The target is a YrdC-like domain-containing protein from Helicobacter, possibly just one domain of it. Its site combines a beta strand with neighbouring helices and loops, and the binder is a 69-residue miniprotein.

Target sequence: MVFEESVFLAQSDTTTGLLCLDSKKLNLKKGRQSNQRVIVTLGSFQKLGELVRIPQKYKKMIRNSQKTTFIYRGKNSLVNHSLGIRVVRDSLHNEFLRFFPYLYSTSANPHKQNFNLEFALKSADVWIMDKRGFMPSKASRIFKVGNNNLRIVR

Starting binder: MDEFLKIYLDESNIVYLEEFEIKKIKKISKYLFEVYVESEKGRKAKFNVVQNEDYEKFKGKKIKIIILL

This is the structural model for those sequences.
Amino acid sequence: MVFEESVFLAQSDTTTGLLCLDSKKLNLKKGRQSNQRVIVTLGSFQKLGELVRIPQKYKKMIRNSQKTTFIYRGKNSLVNHSLGIRVVRDSLHNEFLRFFPYLYSTSANPHKQNFNLEFALKSADVWIMDKRGFMPSKASRIFKVGNNNLRIVR
Amino acid sequence: MDEFLKIYLDESNIVYLEEFEIKKIKKISKYLFEVYVESEKGRKAKFNVVQNEDYEKFKGKKIKIIILL
């Protein structure tokens, strides 16, 4: 197994997540359709500008946001459709994220269930642990963002 | 060792990659458990998980862990 192709389990400032360069692997672990859209996490705002065009009206808000995912319309450097991206502001998790250009991310739980040890053992190849352990937490807020429009999704 | 992993470990003095074994699971409350793990090199760690019904079946399971210090 090539390390960078692993499914990772990690805690962050939102919830415990499964992360992978390949979104199809995450969808399979979750029991979802392989082409279901999955958000991306990034370790820095600089990396965001490398993937998508950031609407100028909201750039400062996005740069300063915490625990928030923004959905960017249209195709981008990664996919031919809209993409939800969270820029992580969590120093411990970012020590891991800094080595990747991006990672797809989803909550580390079976659909409509809480995190549990059985699922984690079956789903992840490598666990990324810091002093927090793996604690249930709130998922990120989600907004859809355009040039002159900002819409709450959850 | 994978070349990407070697670069990652070399560039981070606060990161360890080891295989841990689940040694003990302690019930804290109705839905919260502490999982104790130890590596072959003697490192000890613990973490919390939300309950499932039978944690004794996980004793002895092995987990590949990167520890962020």

All structures and binding effects here are computed predictions, not experimental findings. Each round changes the best design so far. Swapped residues always belong to the binder, and the residues they touch belong to the target.

## Round 1: Ala45 and Phe47

In the binder's third strand, Ala45 grazes the target's Met129, while Phe47 rests against Trp127, Met129 and Phe134. Do Ala45 to Gly and Phe47 to Ala weaken or strengthen the association?

They weaken it greatly in the prediction, leaving no reliable binding arrangement. Removing the ring probably empties a hydrophobic patch, and glycine may loosen the strand.

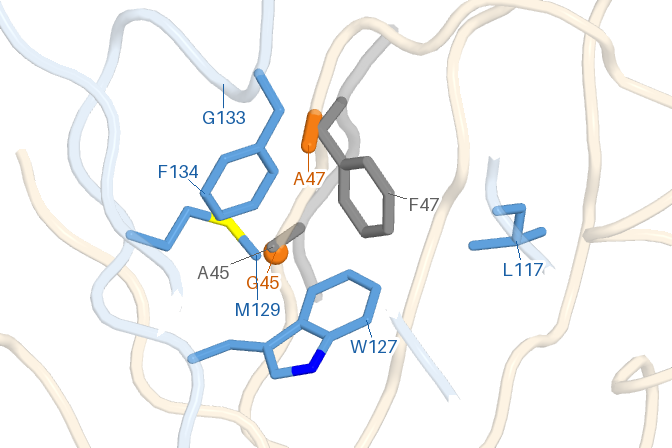
Phe47 to Ala and Ala45 to Gly, laid onto the earlier pose by target Leu117, Trp127, Met129, Gly133 and Phe134 (old side chains gray, new orange, target blue). The close-ups each come from a single predicted structure, whose polar contacts are dashed; the description keeps to bonds found in a majority of the models.

## Round 2: Tyr8, Tyr31 and Ile63

Tyr8, in the first helix, touches target Phe99. Tyr31 has no steady partner, and Ile63, in the fourth strand, meets Leu121 and Trp127. Where do Tyr8 to Phe, Tyr31 to Lys and Ile63 to Tyr rank?

Below the starting design in predicted binding. Phe8 adds target Phe3 and Phe96, while Tyr63 hydrogen bonds to Leu121's backbone but leaves Trp127. That loss may outweigh the gains.

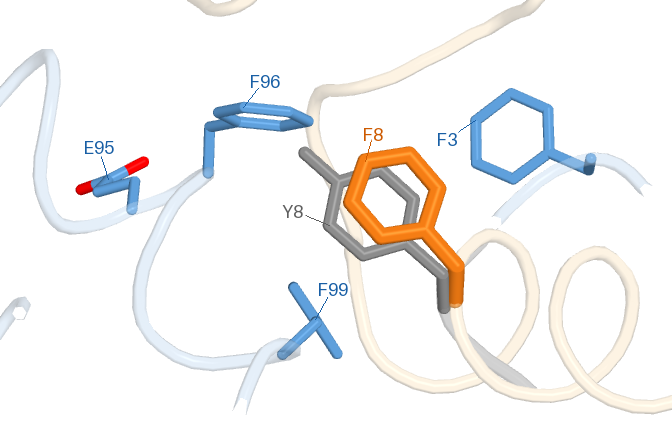
Tyr8 to Phe beside target Phe3, Glu95, Phe96 and Phe99.

## Round 3: Glu11 and Ile66

Loop residue Glu11 touches target Phe99 and makes a backbone hydrogen bond to Arg98. Ile66 pairs its backbone with the target strand and contacts Phe3, Val126 and Ile128. Are Glu11 to Val and Ile66 to Phe likely to hurt?

Yes, predicted binding suffers badly, and the binder cannot be placed reliably. A rigid ring may crowd the paired strands, though valine could also disturb the loop.

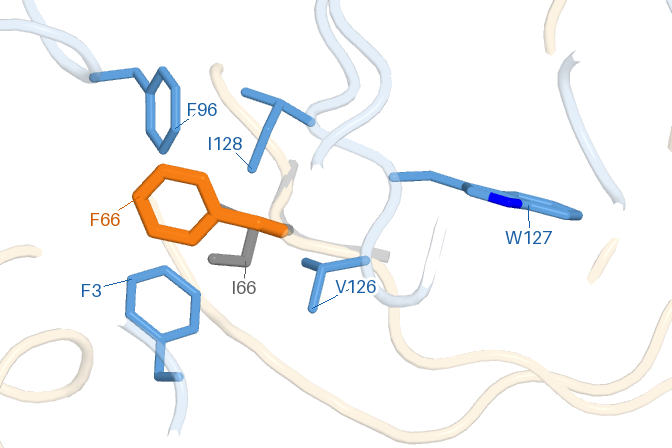
Ile66 to Phe among target Phe3, Phe96, Val126 and Ile128.

## Round 4: Phe4 and Ile65

Phe4, on the helix, nestles among target Phe3, Glu4, Phe99 and Phe100. Strand residue Ile65 lies against Trp127 and Met129. Do Phe4 to Leu and Ile65 to Phe improve binding?

No, modelled binding is far worse, with no dependable complex. Both swaps stay hydrophobic, suggesting that shape matters at one or both positions.

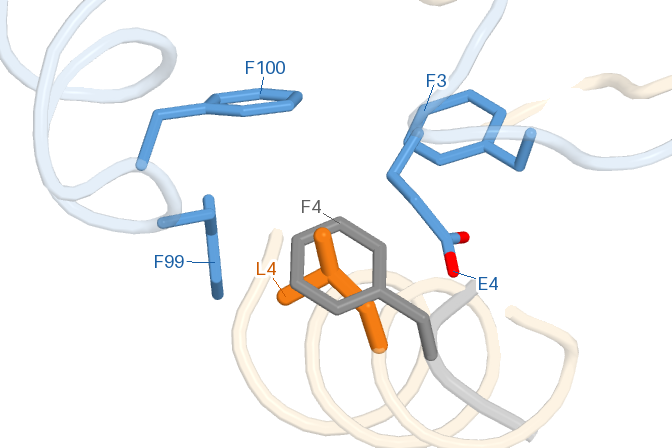
Phe4 to Leu with target Phe3, Glu4, Phe99 and Phe100.

## Round 5: Lys46 and Lys64

These are both strand residues: Lys46 brushes target Met129, while Lys64 touches Val126 and pairs backbones with Trp127. Do Lys46 to Met and Lys64 to Val loosen or tighten the association?

They are predicted to loosen it sharply, and no convincing placement emerges. The modest side-chain contacts involved do not explain so large a drop.

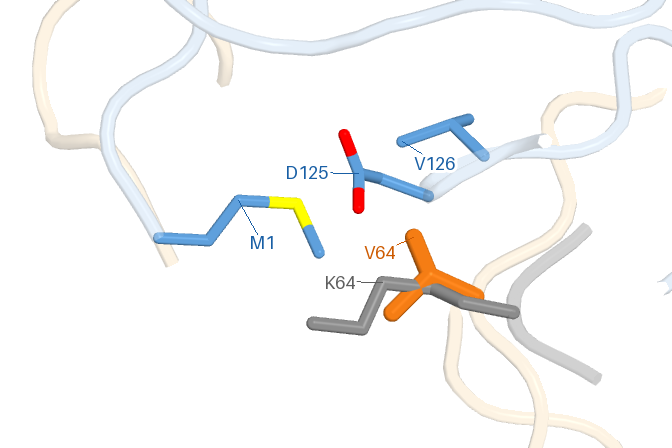
Lys64 to Val near target Met1, Asp125 and Val126.

## Round 6: Glu11 and Val50

Glu11 sits by target Arg98 and Phe99, and Val50, in the third strand, touches Pro136. How should Glu11 to Gln with Val50 to Ala rank?

Above the starting design in predicted binding, so both swaps carry forward. Gln11 keeps the same contacts. Ala50 touches Met135 as well as Pro136 and forms a backbone hydrogen bond with Phe134. Closer backbone pairing may help, although Val50 also makes that bond in round 2, and removing Glu11's charge could contribute.

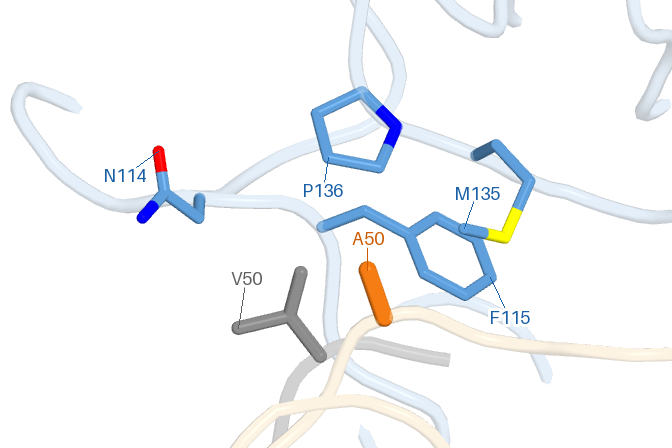
Val50 to Ala beside target Phe115, Met135 and Pro136.

## Round 7: Phe58 and Ile66

Phe58, in a loop, leans on the target helix at Leu117, Glu118 and Leu121. Ile66 meets Phe3, Val126 and Ile128. Would Phe58 to Leu and Ile66 to Leu hurt the interaction?

No, they are predicted to help, and both are kept. Leu58 retains its partners, while Leu66 gives up Val126 but preserves the strand pairing. Binder Tyr8 gains a hydrogen bond to target Glu95's backbone, and binder Val49 reaches Leu117. The leucines may let the surfaces settle together better.

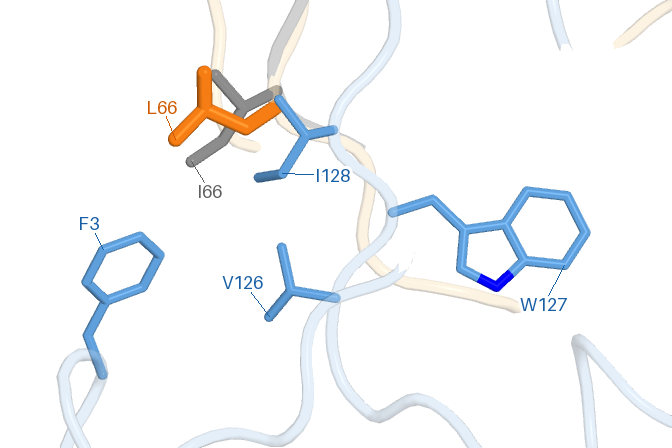
Ile66 to Leu among target Phe3, Val126, Trp127 and Ile128.

## Round 8: Phe47 and Leu69

Phe47 now covers target Trp127, Met129, Gly133 and Phe134, while the terminal Leu69 only skims Leu92. Do Phe47 to Ser and Leu69 to Glu improve binding?

No, computed binding is far worse. Ser47 holds only Met129, and Glu69 still skims Leu92. As in round 1, uncovering the hydrophobic patch looks the likelier cause.

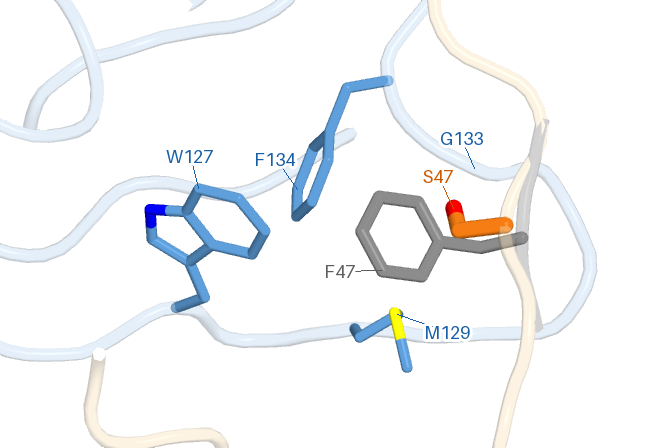
Phe47 to Ser with target Trp127, Met129, Gly133 and Phe134.

## Round 9: Asp2 and Ile63

Asp2 touches target Val2, hydrogen bonds to Phe3's backbone and lies near the similarly charged Glu4. Ile63 contacts Leu121 and Trp127. Do Asp2 to Glu and Ile63 to Leu weaken or strengthen the association?

They weaken it in the prediction. Both positions keep their partners, though binder Val49 loses target Leu117. The contacts offer no clear explanation.

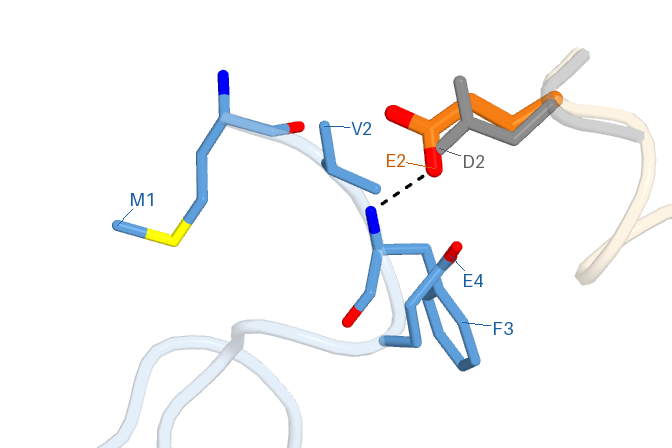
Asp2 to Glu near target Val2, Phe3 and Glu4.

## Round 10: Tyr8, Leu17 and Asp54

Tyr8 bonds to target Glu95's backbone and touches Phe96 and Phe99. Leu17, in the first strand, meets Phe3, and loop residue Asp54 has no lasting contact. Where do Tyr8 to Ile, Leu17 to Phe and Asp54 to Lys rank?

Above the best design so far in modelled binding, and all three stay. Ile8 contacts Phe3 and Phe99, Phe17 spans Phe3 and Val126, and Lys54 remains unengaged. Better enclosure of target Phe3 may outweigh the lost hydrogen bonds to Glu95 and Arg98, but no swap can be credited alone.

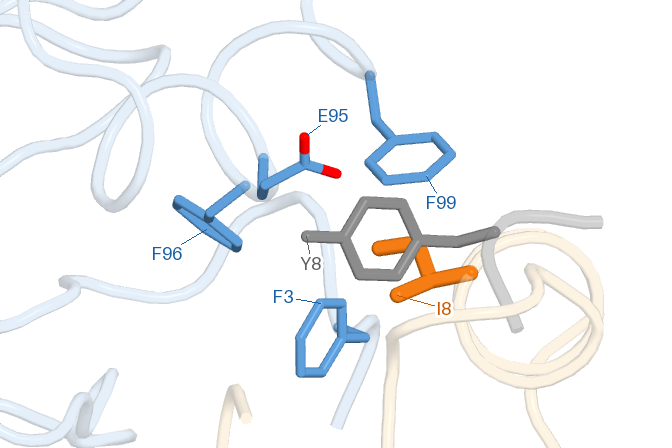
Tyr8 to Ile beside target Phe3, Glu95, Phe96 and Phe99.

## Round 11: Ala50 and Ile63

Ala50 pairs backbones with target Phe134 and touches Met135, while Ile63 meets Leu121 and Trp127. Are Ala50 to Phe and Ile63 to Val likely to hurt?

No, predicted binding stays about the same, and neither is adopted. The contacts persist. Position 50 probably works mainly through its backbone, and valine keeps isoleucine's strand-friendly branching.

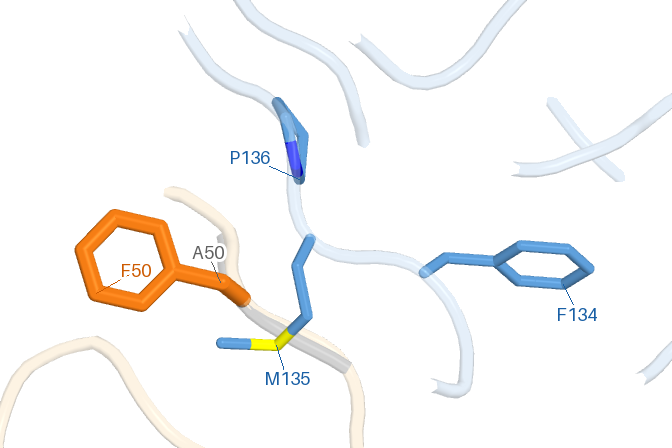
Ala50 to Phe with target Phe134, Met135 and Pro136.

## Round 12: Ile8 and Phe17

Ile8 and Phe17 share target Phe3 and also touch Phe99 and Val126, respectively. Do Ile8 to Gln and Phe17 to Gln improve binding?

No, it is predicted to be far worse, with no trustworthy arrangement. Polar amides are costly to bury without hydrogen bond partners, and probably suit this oily surface poorly.

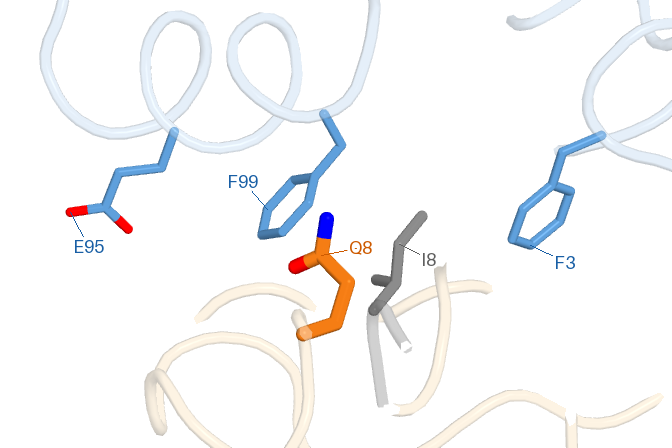
Ile8 to Gln near target Phe3, Glu95 and Phe99.

## Round 13: Lys64 and Ile67

In the fourth strand, Lys64 bonds to target Trp127 through its backbone, and Ile67 just reaches Met129. Do Lys64 to Leu and Ile67 to Phe weaken or strengthen the association?

Neither, according to the prediction, so the design stays unchanged. Leu64 adds Met1 and Val126, and Phe67 settles against Met129, but binder Ile22 loses target Leu121. Extra hydrophobic contact here seems to buy little.

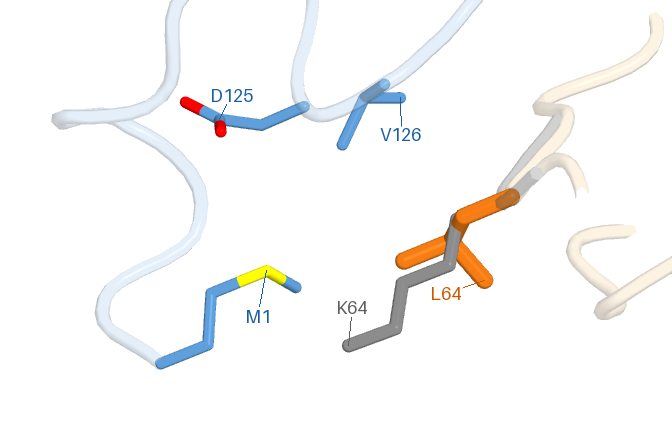
Lys64 to Leu beside target Met1, Asp125 and Val126.

## Round 14: Ile8 and Ile63

Ile8 lies against target Phe3 and Phe99, and Ile63 against Leu121 and Trp127. How should Ile8 to Lys with Ile63 to Asp rank?

Far below the best design so far in predicted binding, and without a credible complex. Each swap puts a charge against a hydrophobic patch, where shedding water is probably too costly.

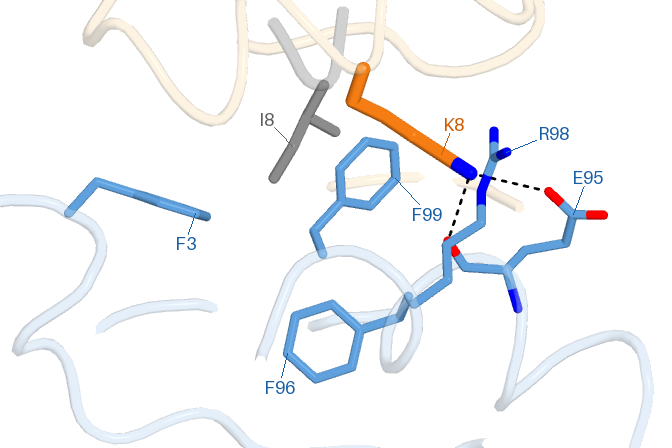
Ile8 to Lys among target Phe3, Glu95, Arg98 and Phe99.

## Round 15: Phe4 and Phe47

Phe4 joins the target's Phe3, Phe99 and Phe100 cluster, while Phe47 covers the patch around Trp127 and Phe134. Would Phe4 to Thr and Phe47 to Asn hurt?

Yes, the predicted damage is large. The binder sits differently, and neither new residue keeps steady contact. Small polar side chains apparently cannot replace both rings.

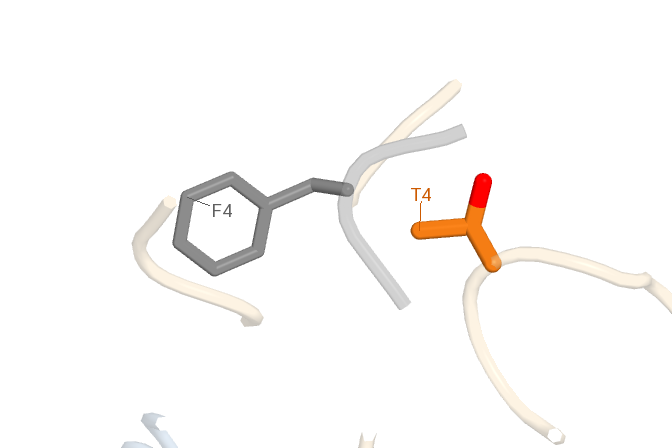
Phe4 to Thr, with the earlier binder laid onto the variant's pose and no target residue drawn.

## Round 16: Phe47 and Leu66

Phe47 touches target Trp127, Met129, Gly133 and Phe134, and Leu66's side chain meets Phe3 and Ile128. Do Phe47 to Leu and Leu66 to Met improve binding?

No, the computed effect is roughly neutral, and neither is kept. Leu47 retains Met129 and Phe134, while Met66 adds Phe96. Hydrophobic bulk may suffice at position 47, though methionine could be masking a loss.

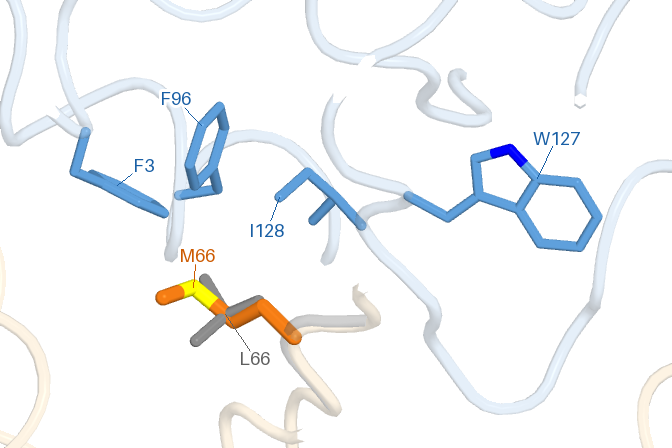
Leu66 to Met with target Phe3, Phe96, Trp127 and Ile128.

## Round 17: Asn48 and Gln51

Strand residue Asn48 pairs backbones with target Phe134. Gln51, in the following loop, touches Phe115 and Asn116 and bonds to Leu117's backbone. Do Asn48 to Gln and Gln51 to Asn loosen or tighten the association?

Predicted binding is about level, so neither carries forward. Gln48 keeps the backbone bond, and the shorter Asn51 shifts to Asn114, suggesting an adaptable edge.

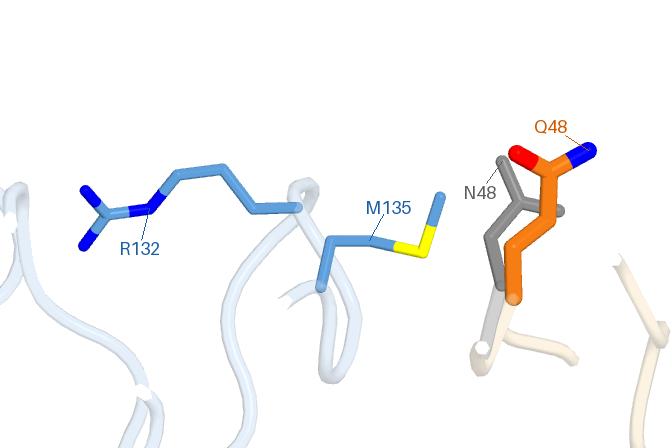
Asn48 to Gln near target Arg132 and Met135.

## What this target wants

The overall best design comes from round 10 and is predicted to bind far better than the start, with a confidently modelled interface. It carries Tyr8 to Ile, Glu11 to Gln, Leu17 to Phe, Val50 to Ala, Asp54 to Lys, Phe58 to Leu and Ile66 to Leu.

Final binder: MDEFLKIILDQSNIVYFEEFEIKKIKKISKYLFEVYVESEKGRKAKFNVAQNEKYEKLKGKKIKILILL

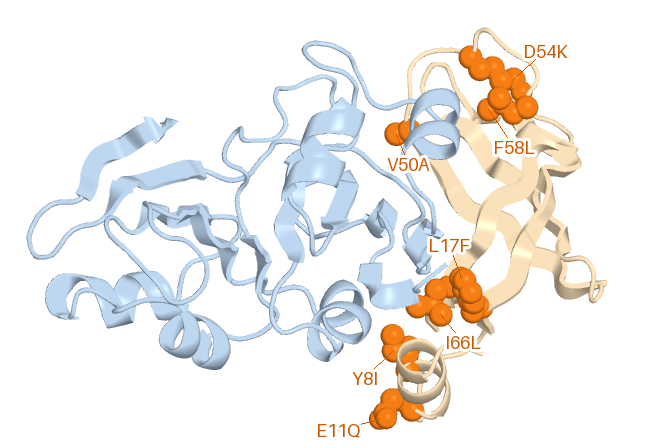
The final complex, with the target pale blue, the binder pale orange and changed side chains as orange spheres.

The predictions favor backbone pairing flanked by well-fitted hydrophobic side chains. Binder positions 64, 66 and 68 pair with target Trp127 and Met129, and positions 48 and 50 with Phe134. Binder Phe4, Ile8 and Phe17 surround target Phe3, while binder Leu58, Ile63 and Ile65 cover the surface formed by target Leu117, Leu121 and Trp127.

On the binder, they also favor Phe or possibly Leu at 47, beta-branched Ile or Val at 63, and Leu or Met at 66. Positions 48, 50 and 51 look more forgiving. The choices to avoid are small or polar residues at 4 and 47, charges or amides at the hydrophobic contacts of 8, 17 and 63, and aromatic rings at 63, 65 and 66. Because the swaps always come in groups, each single-position preference remains an inference.